The target is a DUF4258 domain-containing protein from Gammaproteobacteria.

Target sequence: MKVRKTKKWLAENDHLIHATMQKVASHVQREEGEWVLNTITLEGQDIPFKYKRRRRYKSLNGARVDIVYYPDKEVIARMTFEYMKVVKIALS

Starting nanobody sequence: QLQLVESGGGLVQAGGSLRLSCTASGSYQTIGWFRQGPGKEREFVAYIDKKTGSTYYADSVKGRFTISRDNAKNTLYLQMNSLKSEDTAVYYCAAPEIDPWYGLVWGKGTRVTVSS

This is the structural model for those sequences.
């Protein structure tokens, strides 16, 4: 992948938020159909970060992670709430 | 973990007013009131977004009920005016849990009885 950022690349990726060395306050994994829904919270933030996996992985609870995400919305019990949709997450 | 405790229910005559409270311990983003009347399914009443302050109401309560919050007390309110017999129900507060567990957290409910 090209390291140099182009104008097109920036337009396609300017909505992504990058954060490093974020401490995971909690990590819940819940099976939902063929997927495992992952929900994490980060220390200092009151919004959930969500992503799906094909299987369970080792819990990230208490770990430090680098994370790429964007804000999204979902409806639960007729209430709309915001969450962060995780594009990439890895141990720091 | 998020915990929700309702209070303020009671017996009230039709046309009267009552204010319900829901004290939260823990974090949430969106929180609302629901109710379940005798022999009925639980139904949505109102919700508020904590961050924006935006409020939303079921058609059956618009103009009569007002949802609000006290940030300092982490307490949700439902001001119920012009009460009708069909408002008789157990009222619950509920919120999607932000802290470690994904899911909807419910309070135990508070009973409101509207007499004719």

All the structures and binding outcomes that follow are computed predictions, not measurements.

We begin with the starting nanobody as our reference and swap P to S at position 100, in CDR3, counting sequentially along the chain. Predicted binding is about the same. The proline only grazes the target's S26 and V28, whereas the serine hydrogen-bonds to target R30 and makes a backbone hydrogen bond with target K50. Its neighbours gain contacts too, but the binder's T30 loses its hold on target M79 and T80. Gains and losses may cancel, and we keep the proline.

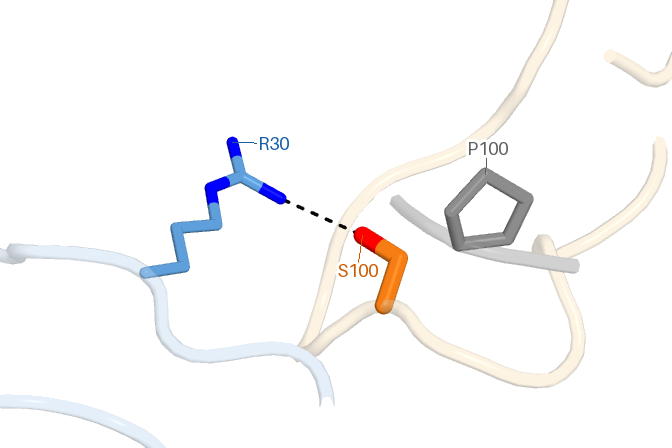
P to S at position 100 near target R30, with the old side chain in gray, the new one in orange and the target in blue. Only one of the repeated predictions is pictured each time, with dashes for its possible hydrogen bonds; the text follows the consensus of the predictions, so the two can differ.

The next design combines I to L at position 31 and G to R at 32, at the end of CDR1, with D to E at 99 and L to G at 104, in CDR3. It is a poorer predicted binder. In the reference, binder residues 31, 32 and 104 all brush the target's M79, while 99 lies near target S26 and T41. The variant cannot be placed reliably on the target, and we cannot blame any one swap.

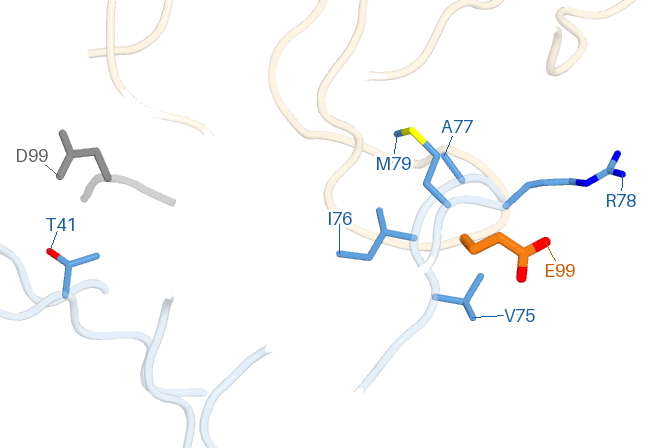
D to E at position 99, overlaid on the reference pose, with target T41 and V75 through M79.

Now take I to S at position 31 alone. This is predicted to impair binding severely. The isoleucine makes only glancing contact with target M79, yet with serine the model finds no convincing complex. So small a contact hardly explains the loss. This position usually faces a nanobody's core, so a small polar residue may leave CDR1 poorly supported.

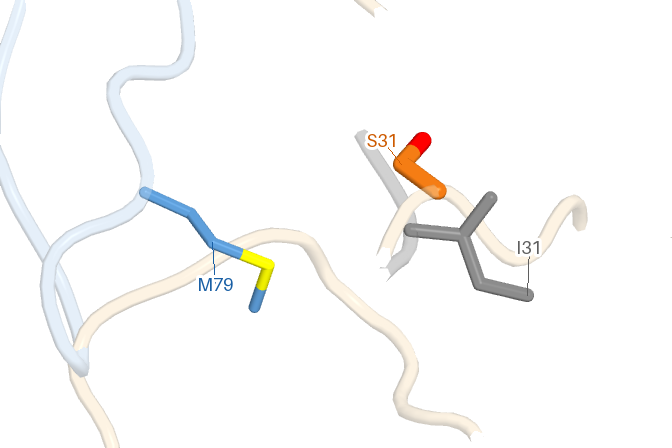
I to S at position 31, overlaid on the reference pose beside target M79.

Back in CDR3, we swap P to E at position 100, and the modelled interaction is essentially unchanged. Where proline hardly meets the target, glutamate forms a salt bridge with its R30, and the binder's W101 gains contacts along target L37 to T39. However, binder T30 loses its hydrogen bond to the backbone of target T80. As with serine, new contacts bring no net gain, and the reference stands.

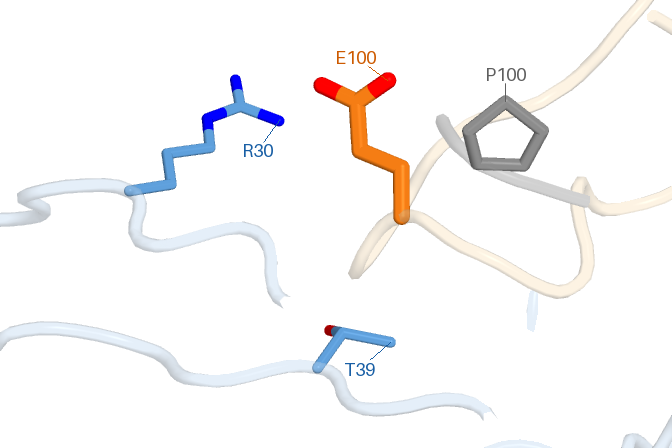
P to E at position 100, with target R30 and T39.

Further along that loop comes Y to S at position 102. The design is about level with the reference by the score. The tyrosine rests against target K50 and hydrogen-bonds to it, while the serine finds no lasting partner, and binder P96 also slips off target M79. Those contacts appear dispensable here, though the swap is not carried forward.

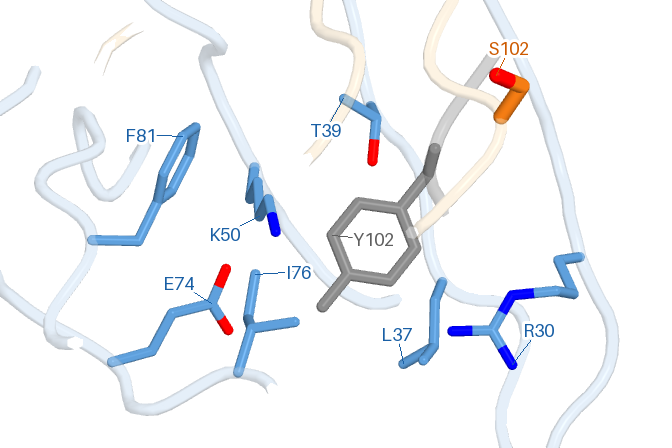
Y to S at position 102, with target residues including L37, T39 and K50.

What about P to E at position 96, early in CDR3? By the model, this design is far less likely to bind. The proline sits against a hydrophobic patch formed by the target's I76, M79 and F81, and the glutamate version has no dependable placement. Burying a short, negatively charged side chain there is probably costly, and the loop may change shape as well.

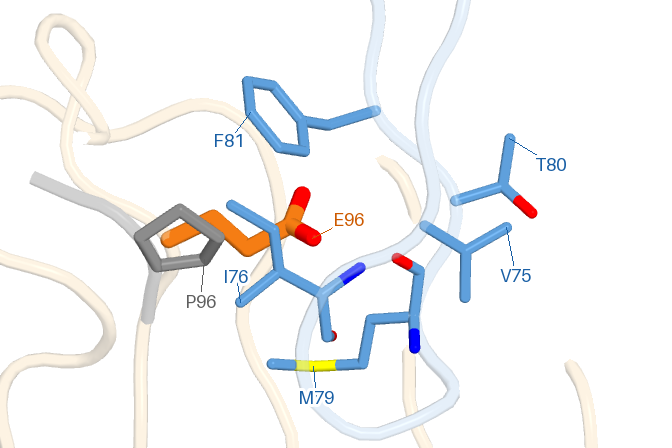
P to E at position 96, overlaid on the reference pose near target I76, M79 and F81.

Over in CDR1, we swap T to V at position 30. This is predicted to improve binding. Threonine lies against target M79 and hydrogen-bonds to the backbone of target T80; valine keeps the packing and gives up the bond. The two are nearly the same shape, with a methyl replacing a hydroxyl, so this spot seems to value a nonpolar surface above that hydrogen bond. The V30 design becomes the reference.

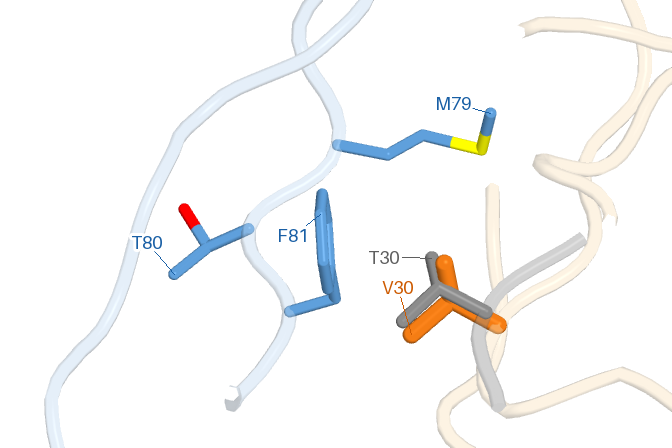
T to V at position 30, with target M79, T80 and F81.

On that background we try W to V at position 101, in CDR3. Predicted binding hardly moves. The tryptophan only skims the target's V28 and R30, and valine makes no persistent contact. In this arrangement of the loop the large ring apparently contributes little. The reference keeps its tryptophan.

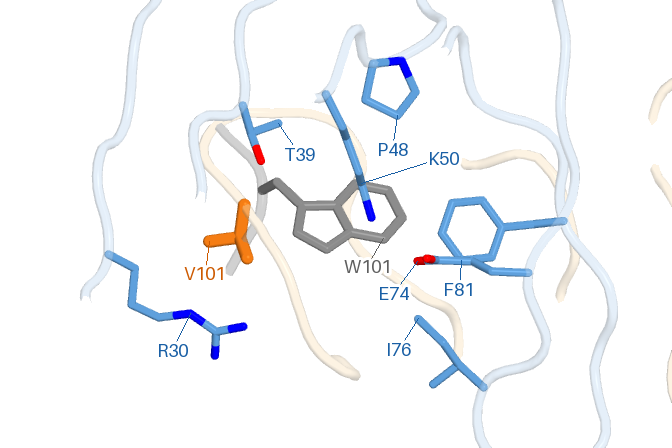
W to V at position 101, with target residues including R30, T39 and K50.

Next is Y to L at position 47, in the framework just before CDR2. The modelled interaction gets much weaker. The tyrosine both presses on target M79 and hydrogen-bonds to the backbone of target T80, and with leucine the binding mode becomes uncertain. Leucine is hydrophobic but has neither the ring's reach nor its hydroxyl, which suggests that hydrophobicity alone is not enough here.

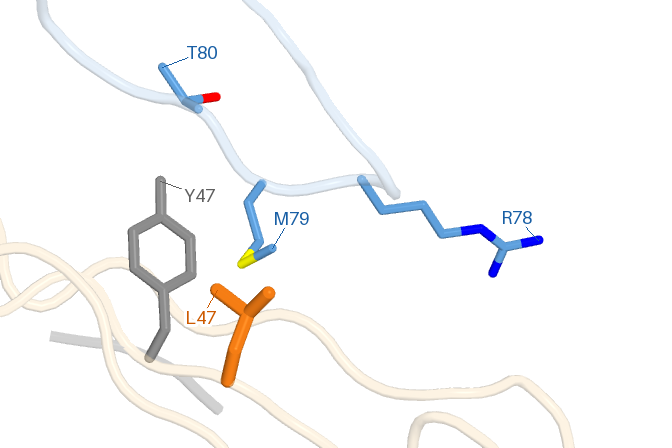
Y to L at position 47, with target R78, M79 and T80.

We then combine V to I at position 30 with three swaps spanning CDR3: A to L at 94, P to L at 96 and L to G at 104. The design is far inferior by the score. In the reference, binder V30 and P96 meet target M79, binder A94 just reaches it, and binder L104 covers target I76 and A77. Adding bulk around the methionine while stripping that cover could spoil the fit, but we have no trustworthy structure and cannot separate the effects.

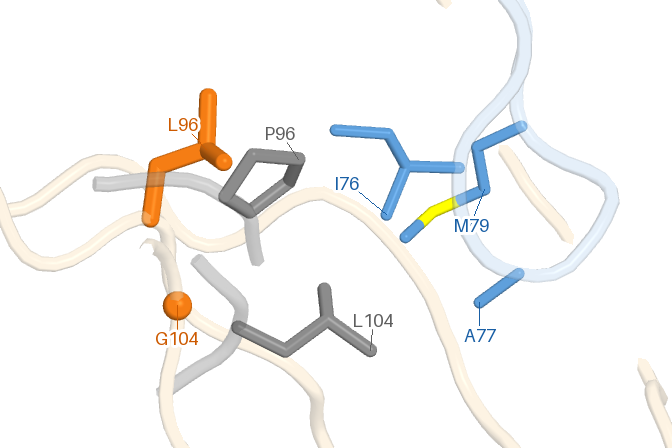
P to L at position 96 and L to G at 104, overlaid on the reference pose with target I76, A77 and M79.

Another design touches all three loops: Q to L at position 29, K to R at 51, P to K at 96 and D to H at 99. It is a far better predicted binder. In CDR1, glutamine 29 lies against target F81 and E82 and bonds to the latter's backbone; leucine trades this for nonpolar packing on target P48 and F81. In CDR2, lysine 51 has no stable partner, whereas arginine reaches target D46 and forms a salt bridge with target E82.

In CDR3, the contact at 96 moves from target M79 to I76 and F81. Lysine's long hydrocarbon stem may suit that patch as glutamate does not, even with its charge close to the target's K50. At 99, histidine keeps aspartate's hydrogen bond to target S26, leaves T41, and settles on V28 and T39, with a backbone hydrogen bond to the latter. The binder's unchanged W101 now lies on target L37 and hydrogen-bonds to T39 and the backbone of N38. No single swap can take the credit, and all four pass into the new reference.

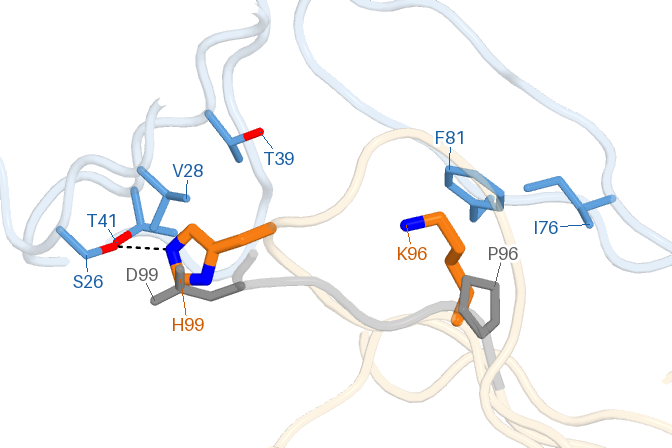
D to H at position 99 and P to K at 96, with target S26, V28, T39, T41, I76 and F81.

From there we swap L to Y at position 104, late in CDR3. This is predicted to impair binding greatly. The leucine nestles against the target's I76 and M79, and the tyrosine variant yields no reliable complex. A longer, rigid ring with a polar tip may simply not fit the space that leucine fills.

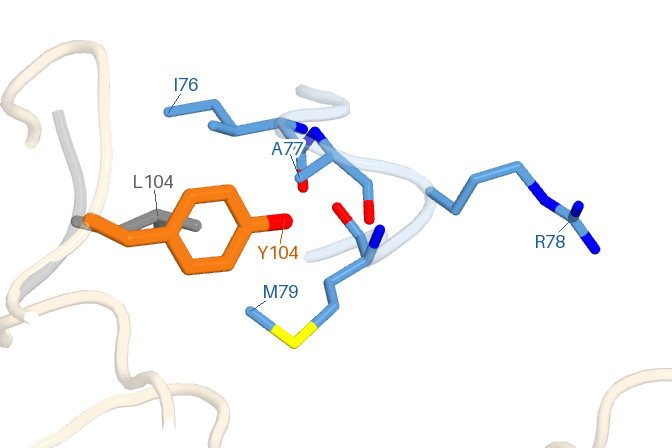
L to Y at position 104, overlaid on the reference pose with target I76 through M79.

Now consider Y to M at position 47, together with I to T at 98, H to S at 99 and W to Q at 101. By the model, binding is much less likely. Binder I98 touches the target only lightly, but the other swaps remove the framework tyrosine on target M79 and T80 and the CDR3 rings around target T39. The variant's position is unresolved, and disturbing both regions at once is a plausible cause.

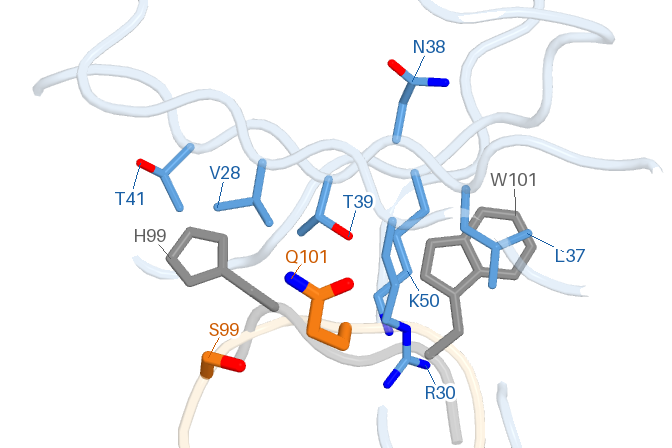
W to Q at position 101 and H to S at 99, with target residues including V28, L37, T39 and K50.

With H to R at position 99 as the only swap, the modelled interaction gets far weaker. Arginine retains the backbone hydrogen bond with target T39 but loses histidine's bond to S26 and its packing on V28 and T39. Elsewhere, binder W101 loses its hydrogen bonds and binder R51 leaves target D46. The compact ring seems to fit these target strands and help seat the rest of the loop.

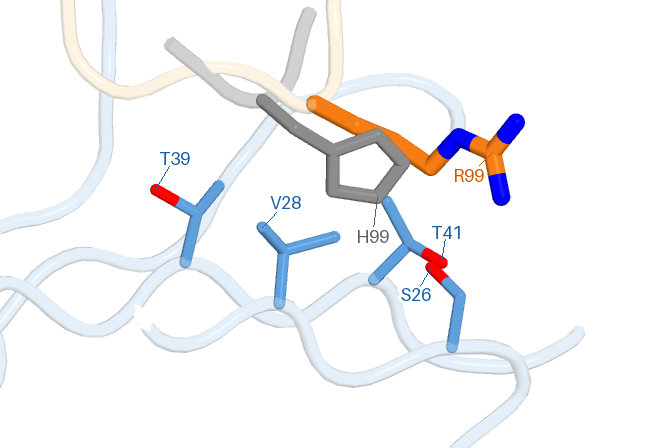
H to R at position 99, with target S26, V28, T39 and T41.

The following design carries V to I at position 30, R to V at 51, W to I at 101 and G to F at 103. It is a much poorer predicted binder, and the model cannot settle on how it docks. The arginine that pairs with target E82 is gone, as is the broad tryptophan ring. Meanwhile, bulk is added at 30, beside target M79 and F81, and at 103, where glycine just skirts target I76. Any of these could contribute.

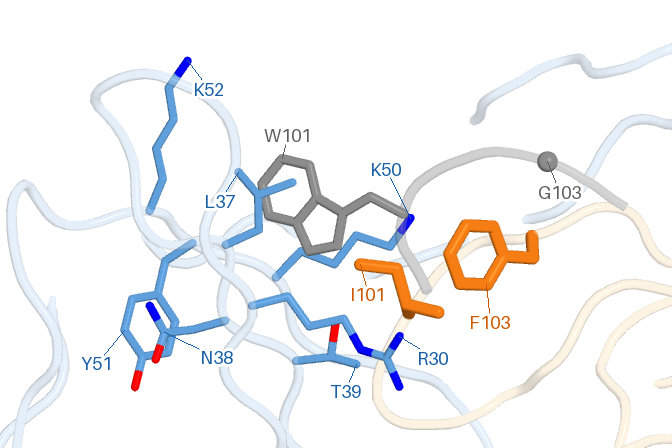
W to I at position 101 and G to F at 103, overlaid on the reference pose with target residues including L37, N38, T39 and K50.

Here is V to I at position 30 by itself. It is inferior by the score. Both side chains contact target M79 and F81, and the only contact lost is elsewhere, between binder R51 and target D46. The local contacts do not explain the result, though the extra carbon may nudge the binder out of place. Taken with threonine, this suggests a site that prefers something both nonpolar and small.

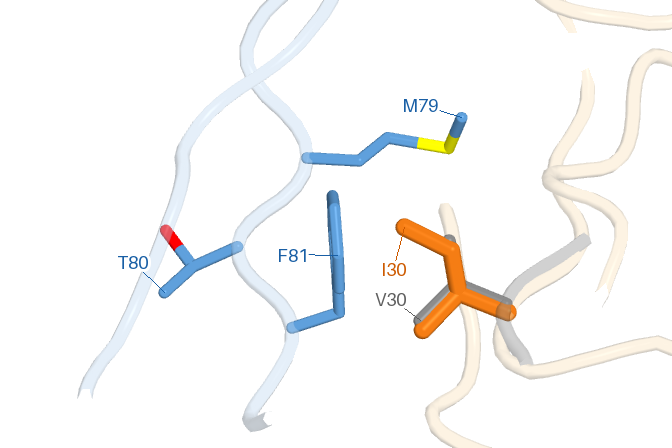
V to I at position 30, with target M79, T80 and F81.

We also see W to Q at position 101 on its own, and it is predicted to impair binding sharply. In this reference, the tryptophan spreads over target L37, K50, Y51 and K52 and hydrogen-bonds to N38 and T39. Glutamine rests only on target R30. Binder H99 loses its backbone bond and binder R51 its contact with target D46. Binder I98 does gain packing on target P48, and binder K96 moves clear of target K50, apparently without compensating. Recall that valine at 101 makes little difference in the earlier background: a residue's worth seems to depend on how its neighbours position it.

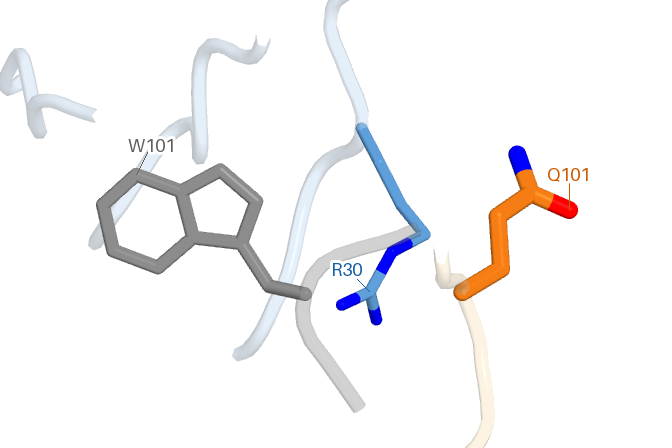
W to Q at position 101, with target R30.

Next we pair two reversions, L to Q at position 29 and K to P at 96, with P to T at 100 and Y to N at 102. The modelled interaction becomes much weaker. Glutamine and proline recover their starting contacts around target F81. Threonine, like the proline it replaces, scarcely meets the target, and asparagine exchanges tyrosine's packing on target E32 for a hydrogen bond to target K50. Binder V30, R51 and W101 each lose contact with part of their site. This fits a useful role for the binder's L29 and K96, without isolating either.

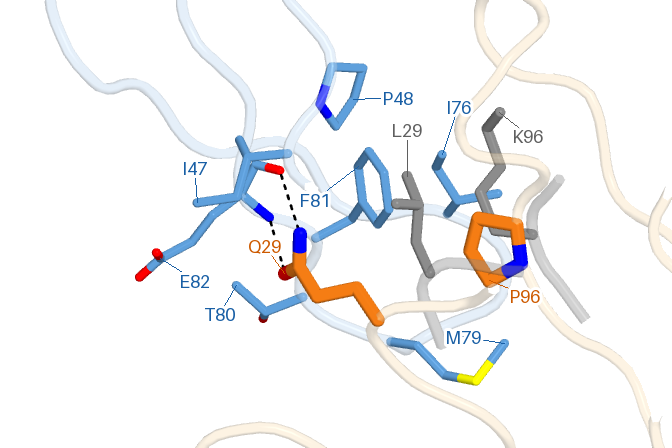
L to Q at position 29 and K to P at 96, with target residues including P48, I76, F81 and E82.

Take now V to Y at position 30, I to T at 31, R to G at 51 and Y to F at 102. This design is far less likely to bind, by the model, and no credible arrangement emerges. A large ring replaces the valine against target M79 and F81, the probably buried isoleucine becomes polar, and glycine cannot form the salt bridge to target E82. The ring that meets target E32 also loses its hydroxyl. We cannot tell how the cost is shared.

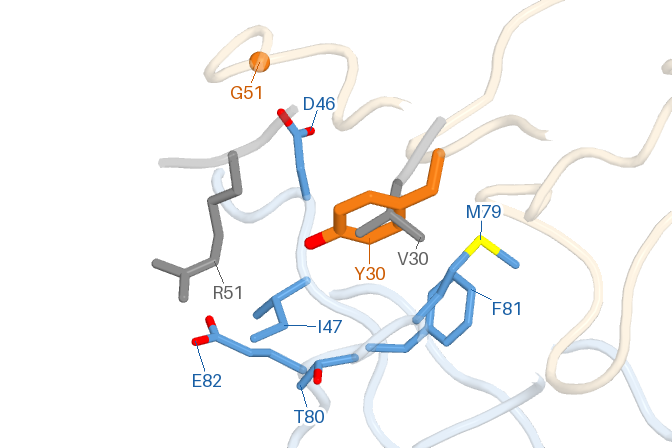
V to Y at position 30 and R to G at 51, with target residues including D46, M79, F81 and E82.

The best design overall therefore carries Q to L at position 29, T to V at 30, K to R at 51, P to K at 96 and D to H at 99. It is a far better predicted binder than the start, and its interface is modelled with confidence.

Its sequence is: QLQLVESGGGLVQAGGSLRLSCTASGSYLVIGWFRQGPGKEREFVAYIDKRTGSTYYADSVKGRFTISRDNAKNTLYLQMNSLKSEDTAVYYCAAKEIHPWYGLVWGKGTRVTVSS

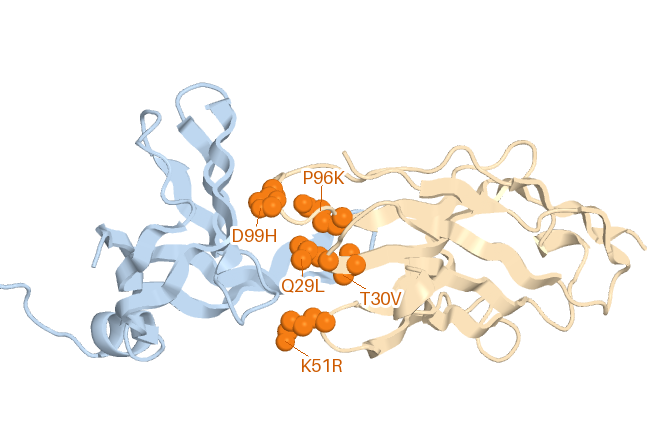
The whole complex, with the target in pale blue, the binder in pale orange and the side chains that differ from the start as orange spheres.

So what does this target want? The predictions favor a closely fitted, largely nonpolar cover over its I76, M79 and F81. The binder supplies this with leucines at 29 and 104, a small valine at 30, the stem of lysine at 96, and a tyrosine at 47 that also hydrogen-bonds to the backbone of target T80. The framework's F34 and F44 extend the cover to target A77 and R78.

Beside that patch, the predictions favor rings that can both pack and hydrogen-bond along the target's strands: histidine at 99 against target S26, V28 and T39, and tryptophan at 101 across target L37 to T39 and K50 to K52. Arginine at 51 complements the target's acidic D46 and E82, although, like the binder's L29 and K96, it is only ever tested alongside other swaps. Positions 100 and 102 look tolerant, at least in the starting background.

The predictions argue against extra bulk at binder positions 30 and 104, serine at 31, leucine at 47 and glutamate at 96. And once CDR3 lies along the target's strands, they argue against trading the rings at 99 and 101 for flexible polar side chains.